A small helical binder has two kinds of chemistry to satisfy on this YgiT-type zinc finger protein from Betaproteobacteria. The site, mostly helical, sets greasy side chains that favor burial beside amides and charged groups that need partners if they give up water.

Target sequence: MMQAGSPCPLCEAPLAALTLHDLEGDEAPMRLTLRALPVLACPAPHRYFAGQQFPIWLLNALTDGELPKIPAGQEKGLVFKKYACGGCGATLPAAGAEPHTYSSSQAWKETPGFAVDITVPVYTCAGCGREQVRSATELAKLLPAALVHAFKSAGIKAPG

Starting binder, 64 residues: QSLKEELERLYKEAAKISPSFVERTKEGWEMMIGPGSFSESEIESLIEYMKESIEELKERKAAQ

Computed backbone of the complex, before any changes:
């Protein structure tokens, strides 16, 4: 099991536990920011997840624990999609979305806690004024690629 | 491989509670951690994660 003090698989220098600030991931129209993310790194640097389970745990923690807190509309139609307000059923506007940021604190096992900001376009219903993303399903589909982009941009490698 | 068989058993058990969790975990693992090479350490780590996740899924369902 890779941990602080373990030799780096690429250069054999000892790994240290560090935190990385302001990793950004983008899968339009979703933007992620990971603040104070725990990693293992050698001086080179070569960077690794804090554990082999970490990235899949984070995907599931956000998908199951955080995305459902974001108000959402409903997808209509399979080919020519329209989006209905989740409160009143009126058709949501096609334009005029404003970015909203939804923040959470996350902690995995014994590692230090970190923050995740999810920034997504929010639409205001013309009928009832409810603010919401167009579709929870579409939002959830963006998250894996946004996370991969953040991890790759920071050069974080899978262990093993 | 007995490790791969155990993982499939855990996927089937979890799918009885949450099929979407299983689909997402399978796809996310390949996308973020690595496709198909499946070192024994990686498979053991995913087995441990699935066992813990199944207990959490059962607890949430029992609390409904």

All structures and changes in binding here are computed, not measured. Each variant is compared with the parent sequence, the best design up to that point. Swaps are always in the binder, and the residues they touch are the target's.

## Positions 31 and 48

Does M31→I/E48→Y bind the target more tightly than the parent sequence?

Result: No, predicted binding is far weaker. In the parent, M31 on helix 2 rests against the target's P144, A145 and V148, while E48 on helix 3 hydrogen-bonds to Q53. The variant has no reliable docked structure, so neither swap can be singled out.

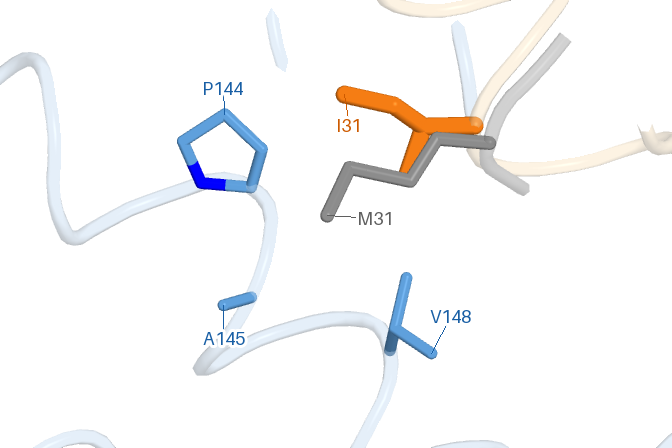
M31→I near target P144, A145 and V148, with the old side chain gray, the new one orange and target residues blue. Throughout, dashed lines are the polar contacts of just the one model drawn; the text goes by what most predictions agree on, which may be fewer bonds.

## Position 42

Does E42→Q make the association less stable?

Result: No, the modelled association becomes more stable, and Q42 is kept. On helix 3, glutamate only grazes the target's Q52 and P159; glutamine also brushes A158. Binder M32 loses its contact with V148. These small shifts explain little, though a neutral amide may be easier to shield from water than a charge.

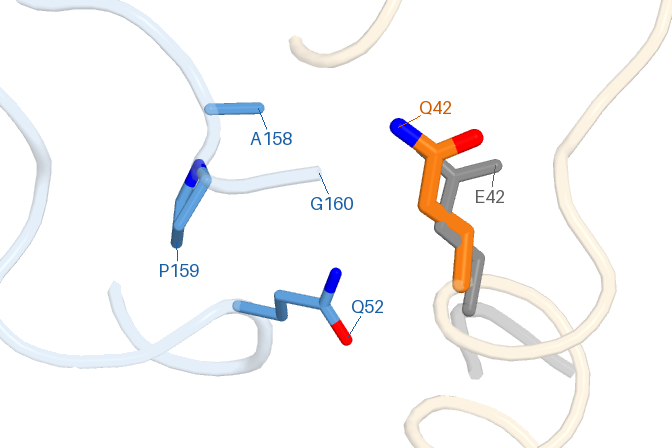
E42→Q beside target Q52, A158, P159 and G160.

## Positions 21 and 39

Should we worry that F21→L/S39→A might wreck binding?

Result: Yes, binding is predicted to worsen sharply. The parent's F21, on helix 2, lies against the target's N60, and S39 in a loop skims G160. Losing the flat ring is a plausible cause, but both swaps come together and the variant's placement is uncertain.

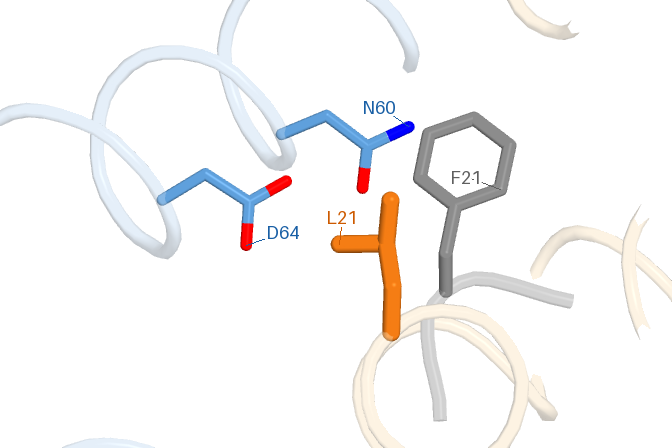
F21→L near target N60 and D64, with the variant laid onto the earlier design's pose.

## Positions 32 and 49

Is M32→T/Y49→L a tighter binder?

Result: No, it is expected to be much weaker, with no dependable binding geometry. M32 on helix 2 had touched the target's P55, L59 and L147. Y49 on helix 3 had covered Q53, I56 and W57 and hydrogen-bonded to N60. Both replacements are shorter and probably leave surface uncovered.

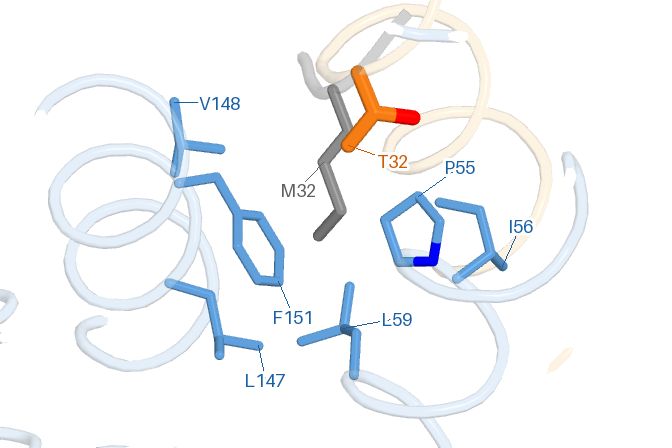
M32→T with target P55, I56, L59, L147, V148 and F151.

## Positions 29 and 45

Does W29→Y/S45→D destabilize the complex?

Result: Yes, computed stability falls steeply, and no convincing arrangement emerges. In the parent, W29 on helix 2 leans on the target's Q52 and I56, while S45 on helix 3 meets Q52 and makes a backbone hydrogen bond with Q53. A smaller ring or a crowded new charge could each be responsible.

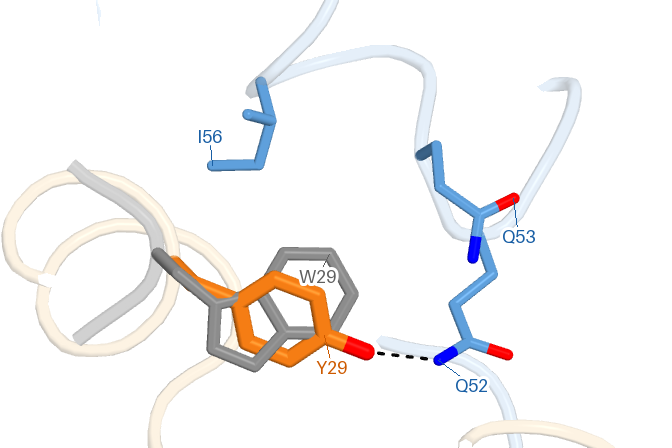
W29→Y near target Q52, Q53 and I56.

## Position 21

Is F21→Y cause for concern?

Result: Yes, predicted binding gets worse. Tyrosine still lies against the target's N60 and adds a hydrogen bond to it, while binder R60 gains a salt bridge with D64. The contacts don't explain the decline, a reminder that extra polar bonds need not bring a net gain.

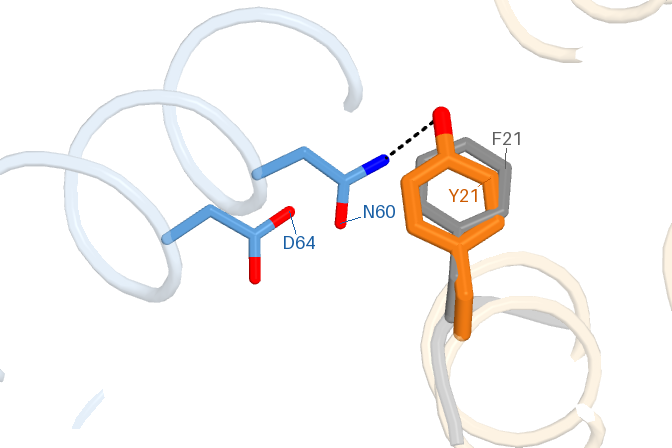
F21→Y beside target N60 and D64.

## Positions 29 and 48

Does W29→Y/E48→S tighten the binder's hold?

Result: No, the modelled hold is far looser. Y29 keeps the target's I56 but loses Q52, and S48 gives up glutamate's hydrogen bond to Q53 without finding another partner. Both side chains seem too short for their old jobs, though their costs can't be separated.

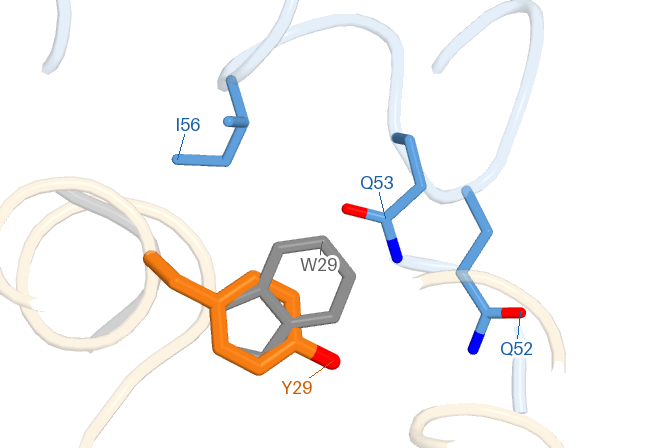
W29→Y with target Q52, Q53 and I56.

## Positions 33 and 49

Is the association less stable with I33→S/Y49→F?

Result: Yes, much less, by prediction, and the binder can't be placed with confidence. Serine removes the helix 2 hydrocarbon that touched the target's A158. Phenylalanine keeps a ring at 49 but lacks the hydroxyl for bonding to N60. Either loss might matter.

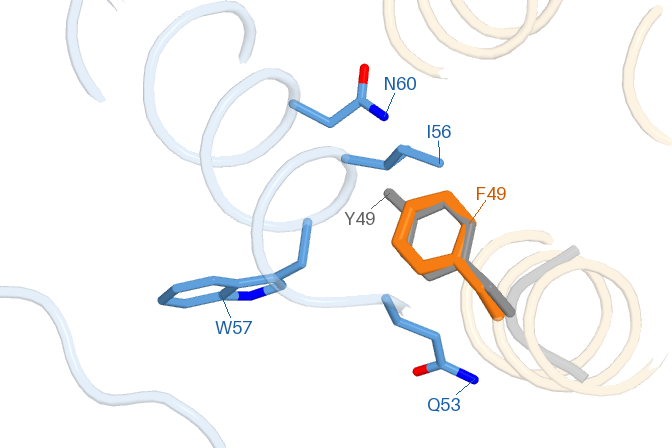
Y49→F near target Q53, I56, W57 and N60.

## Positions 27 and 32

Could E27→K/M32→F spoil binding?

Result: No, it should enhance predicted binding, and both swaps carry forward. Position 27 on helix 2 makes no lasting contact either way. F32 keeps methionine's contacts with the target's P55, L59 and L147 and adds I56, V148 and F151, although binder M31 lets go of A145. The ring plausibly fills this hydrophobic patch better, but the pair doesn't isolate its effect.

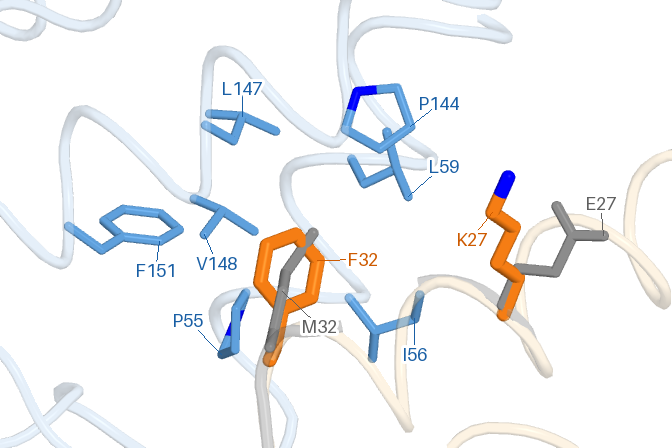
M32→F and E27→K, with target P55, I56, L59, P144, L147, V148 and F151.

## Positions 21 and 24

Does F21→T/R24→Q bind more tightly?

Result: No, computed binding is far weaker, with no trustworthy docking. Besides removing the ring against the target's N60, the pair replaces a busy helix 2 arginine. R24 lies along L59 and T63, hydrogen-bonds to N60 and forms a salt bridge with D64, which neutral glutamine cannot do.

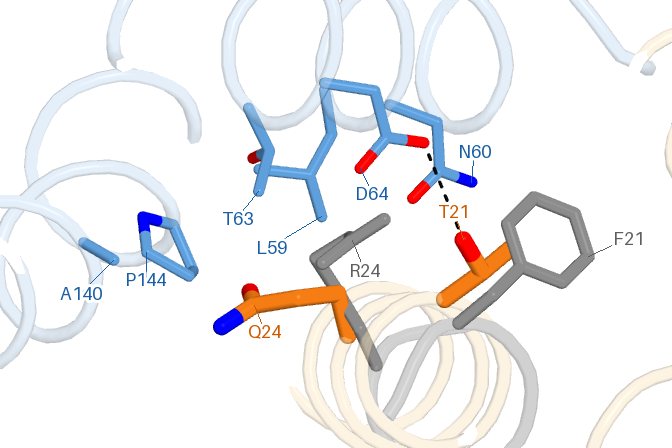
R24→Q and F21→T, with target L59, N60, T63, D64, A140 and P144.

## Positions 21 and 48

Does F21→Q/E48→T cost the complex stability?

Result: Yes, a great deal in the model. Q21 only grazes the target's N60 and D64, and T48 brushes Q53 without the old hydrogen bond. Binder S45 gains a hydrogen bond to Q52 and binder E52 a salt bridge with K109, apparently too little to compensate.

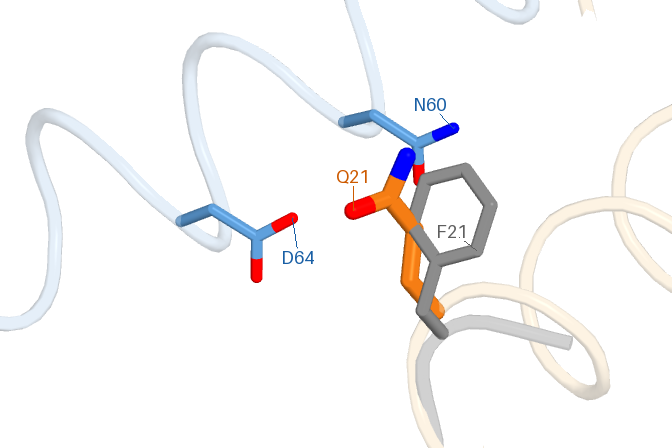
F21→Q near target N60 and D64.

## Positions 21 and 49

Should F21→Y/Y49→D make us nervous?

Result: Yes, binding is predicted to suffer badly. Y21 still lies against the target's N60. D49 keeps Q53 and forms a salt bridge with K109, but abandons I56, W57 and N60, while binder S45 loses Q52 and Q53. A small charged group looks a poor substitute for a broad ring, though Y21 may share the blame.

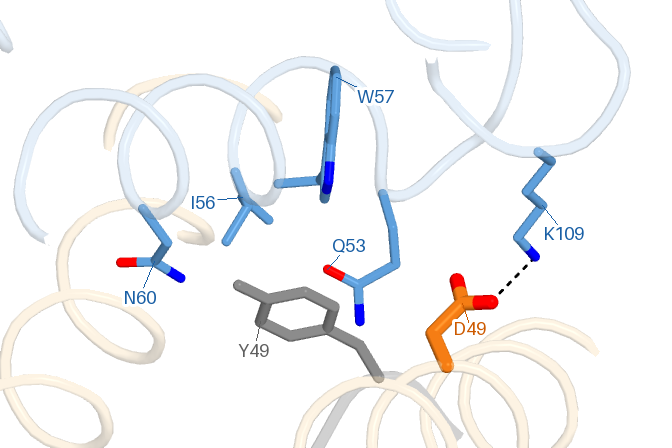
Y49→D with target Q53, I56, W57, N60 and K109.

## Position 1

Does Q1→M give a tighter binder?

Result: No, predicted binding is about as tight, so the parent stays. Neither residue at this chain end touches the target consistently. Binder M31 regains A145 and binder E52 pairs with K109, to no evident benefit.

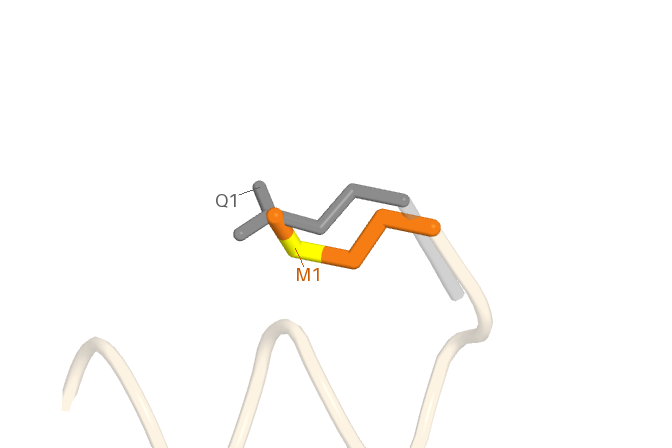
Q1→M, with no target residue close enough to draw.

## Positions 37 and 43

Does S37→P/I43→L make the association less stable?

Result: No, the computed association is more stable, and both swaps join the parent sequence. Neither position holds a steady target contact before or after, so contacts offer no explanation. Proline may stiffen the loop at 37, and leucine may suit helix 3 better than isoleucine, which branches close to the backbone.

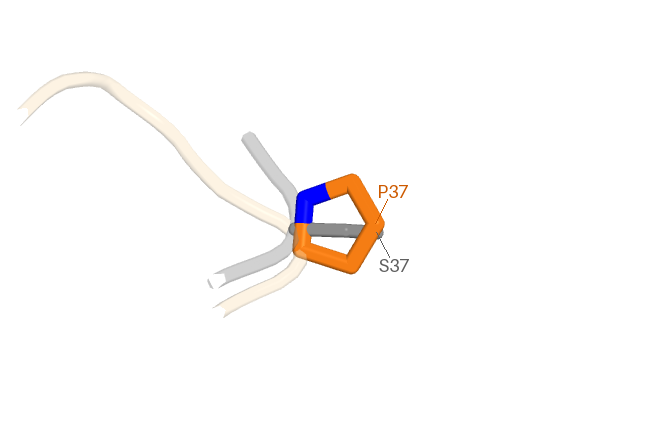
S37→P, with no target residue within drawing distance.

## Positions 24 and 41

Might R24→T/S41→Y hurt binding?

Result: Yes, binding is predicted to worsen. T24 still touches the target's L59 and T63 but loses the bonds to N60 and D64. On helix 3, Y41 settles against Q52, which serine only skimmed. Binder M31 regains A145, but binder W29 loses Q52 and binder E48 its bond to Q53. The lost polar links probably outweigh the new packing.

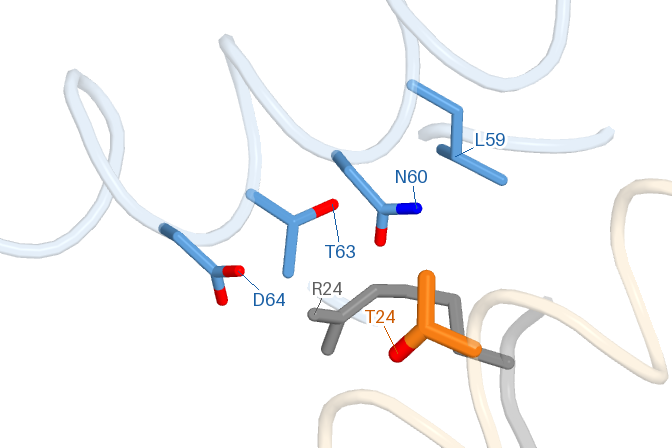
R24→T beside target L59, N60, T63 and D64.

## Positions 21 and 44

Does F21→Y/E44→R bind more tightly than the parent?

Result: No, the two are predicted to bind about equally, and the parent stands. Y21 again adds a hydrogen bond to the target's N60, and binder R60 again pairs with D64. Position 44 on helix 3 stays out of steady contact. Y21 alone fared worse earlier, so R44 or the updated parent may offset its cost.

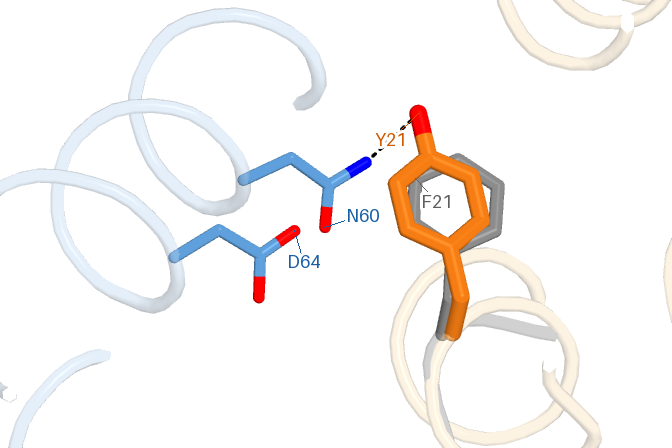
F21→Y near target N60 and D64.

## Position 31

Is the complex less stable with M31→L?

Result: No, modelled stability is about the same, and the swap is not adopted. Leucine touches the target's P144 and V148 just as methionine does, suggesting that either hydrophobic side chain serves.

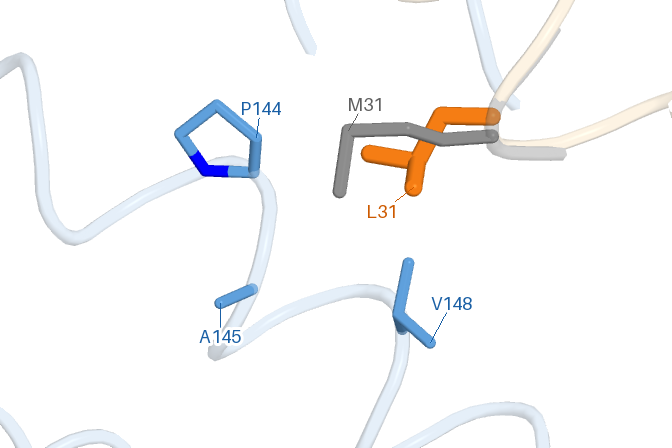
M31→L with target P144, A145 and V148.

## Position 32

Is F32→M a risk to binding?

Result: Yes, predicted binding weakens, so F32 stays. Methionine keeps the target's P55, I56, L59 and F151 but loses L147 and V148. Binder M31 regains A145 and binder S45 hydrogen-bonds to Q52, without making up the difference. This lone reversal shows that phenylalanine itself contributes, probably by spanning the patch more fully.

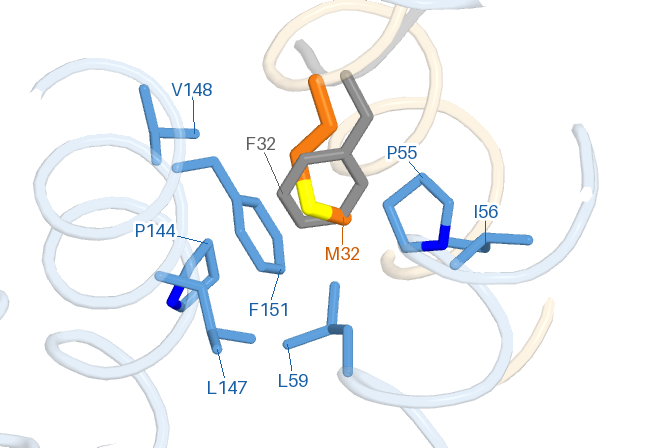
F32→M among target P55, I56, L59, P144, L147, V148 and F151.

## Positions 11 and 31

Does Y11→F/M31→L tighten binding?

Result: No, expected binding is essentially unchanged, and neither swap is kept. Position 11 on helix 1 has no lasting target contact with either ring, and L31 again matches methionine against the target's P144 and V148.

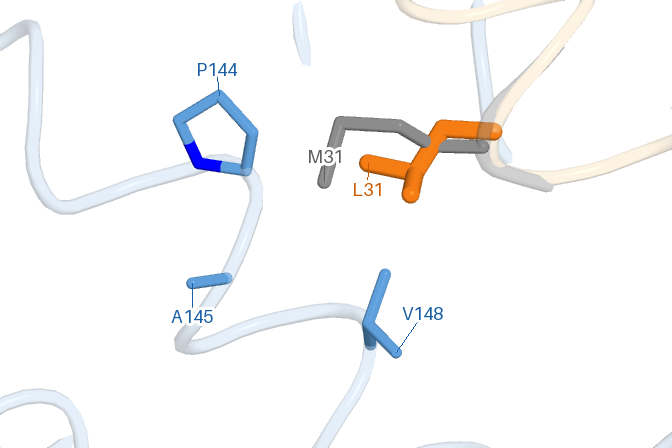
M31→L beside target P144, A145 and V148.

## What this target wants

The best design carries E27→K/M32→F/S37→P/E42→Q/I43→L. It is predicted to bind far better than the start, with a confidently modelled interface.

Final sequence: QSLKEELERLYKEAAKISPSFVERTKKGWEMFIGPGPFSESQLESLIEYMKESIEELKERKAAQ

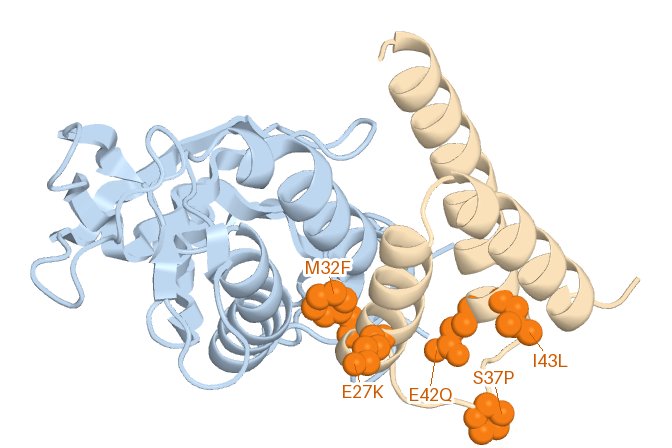
The final complex, with the target pale blue, the binder pale orange and side chains that differ from the start as orange spheres.

The predictions favor a large hydrophobic ring at binder position 32, spanning the target's P55, I56, L59, L147, V148 and F151. Next door, position 31 accepts methionine or leucine against P144 and V148.

Around the target's N60, they favor binder F21 for packing, with R24, T25 and Y49 supplying hydrogen bonds and R24 also reaching D64. Binder W29 and Y49 cover I56, while S45 and E48 engage Q53. Neutral glutamine beats glutamate at 42, and changes away from the interface can help too.

The predictions argue against shrinking the aromatics at 21, 29 and 49 or shortening R24 and E48, although most of that evidence comes from paired swaps. They also warn against trading broad packing for a new salt bridge, or assuming that an added hydrogen bond will pay off.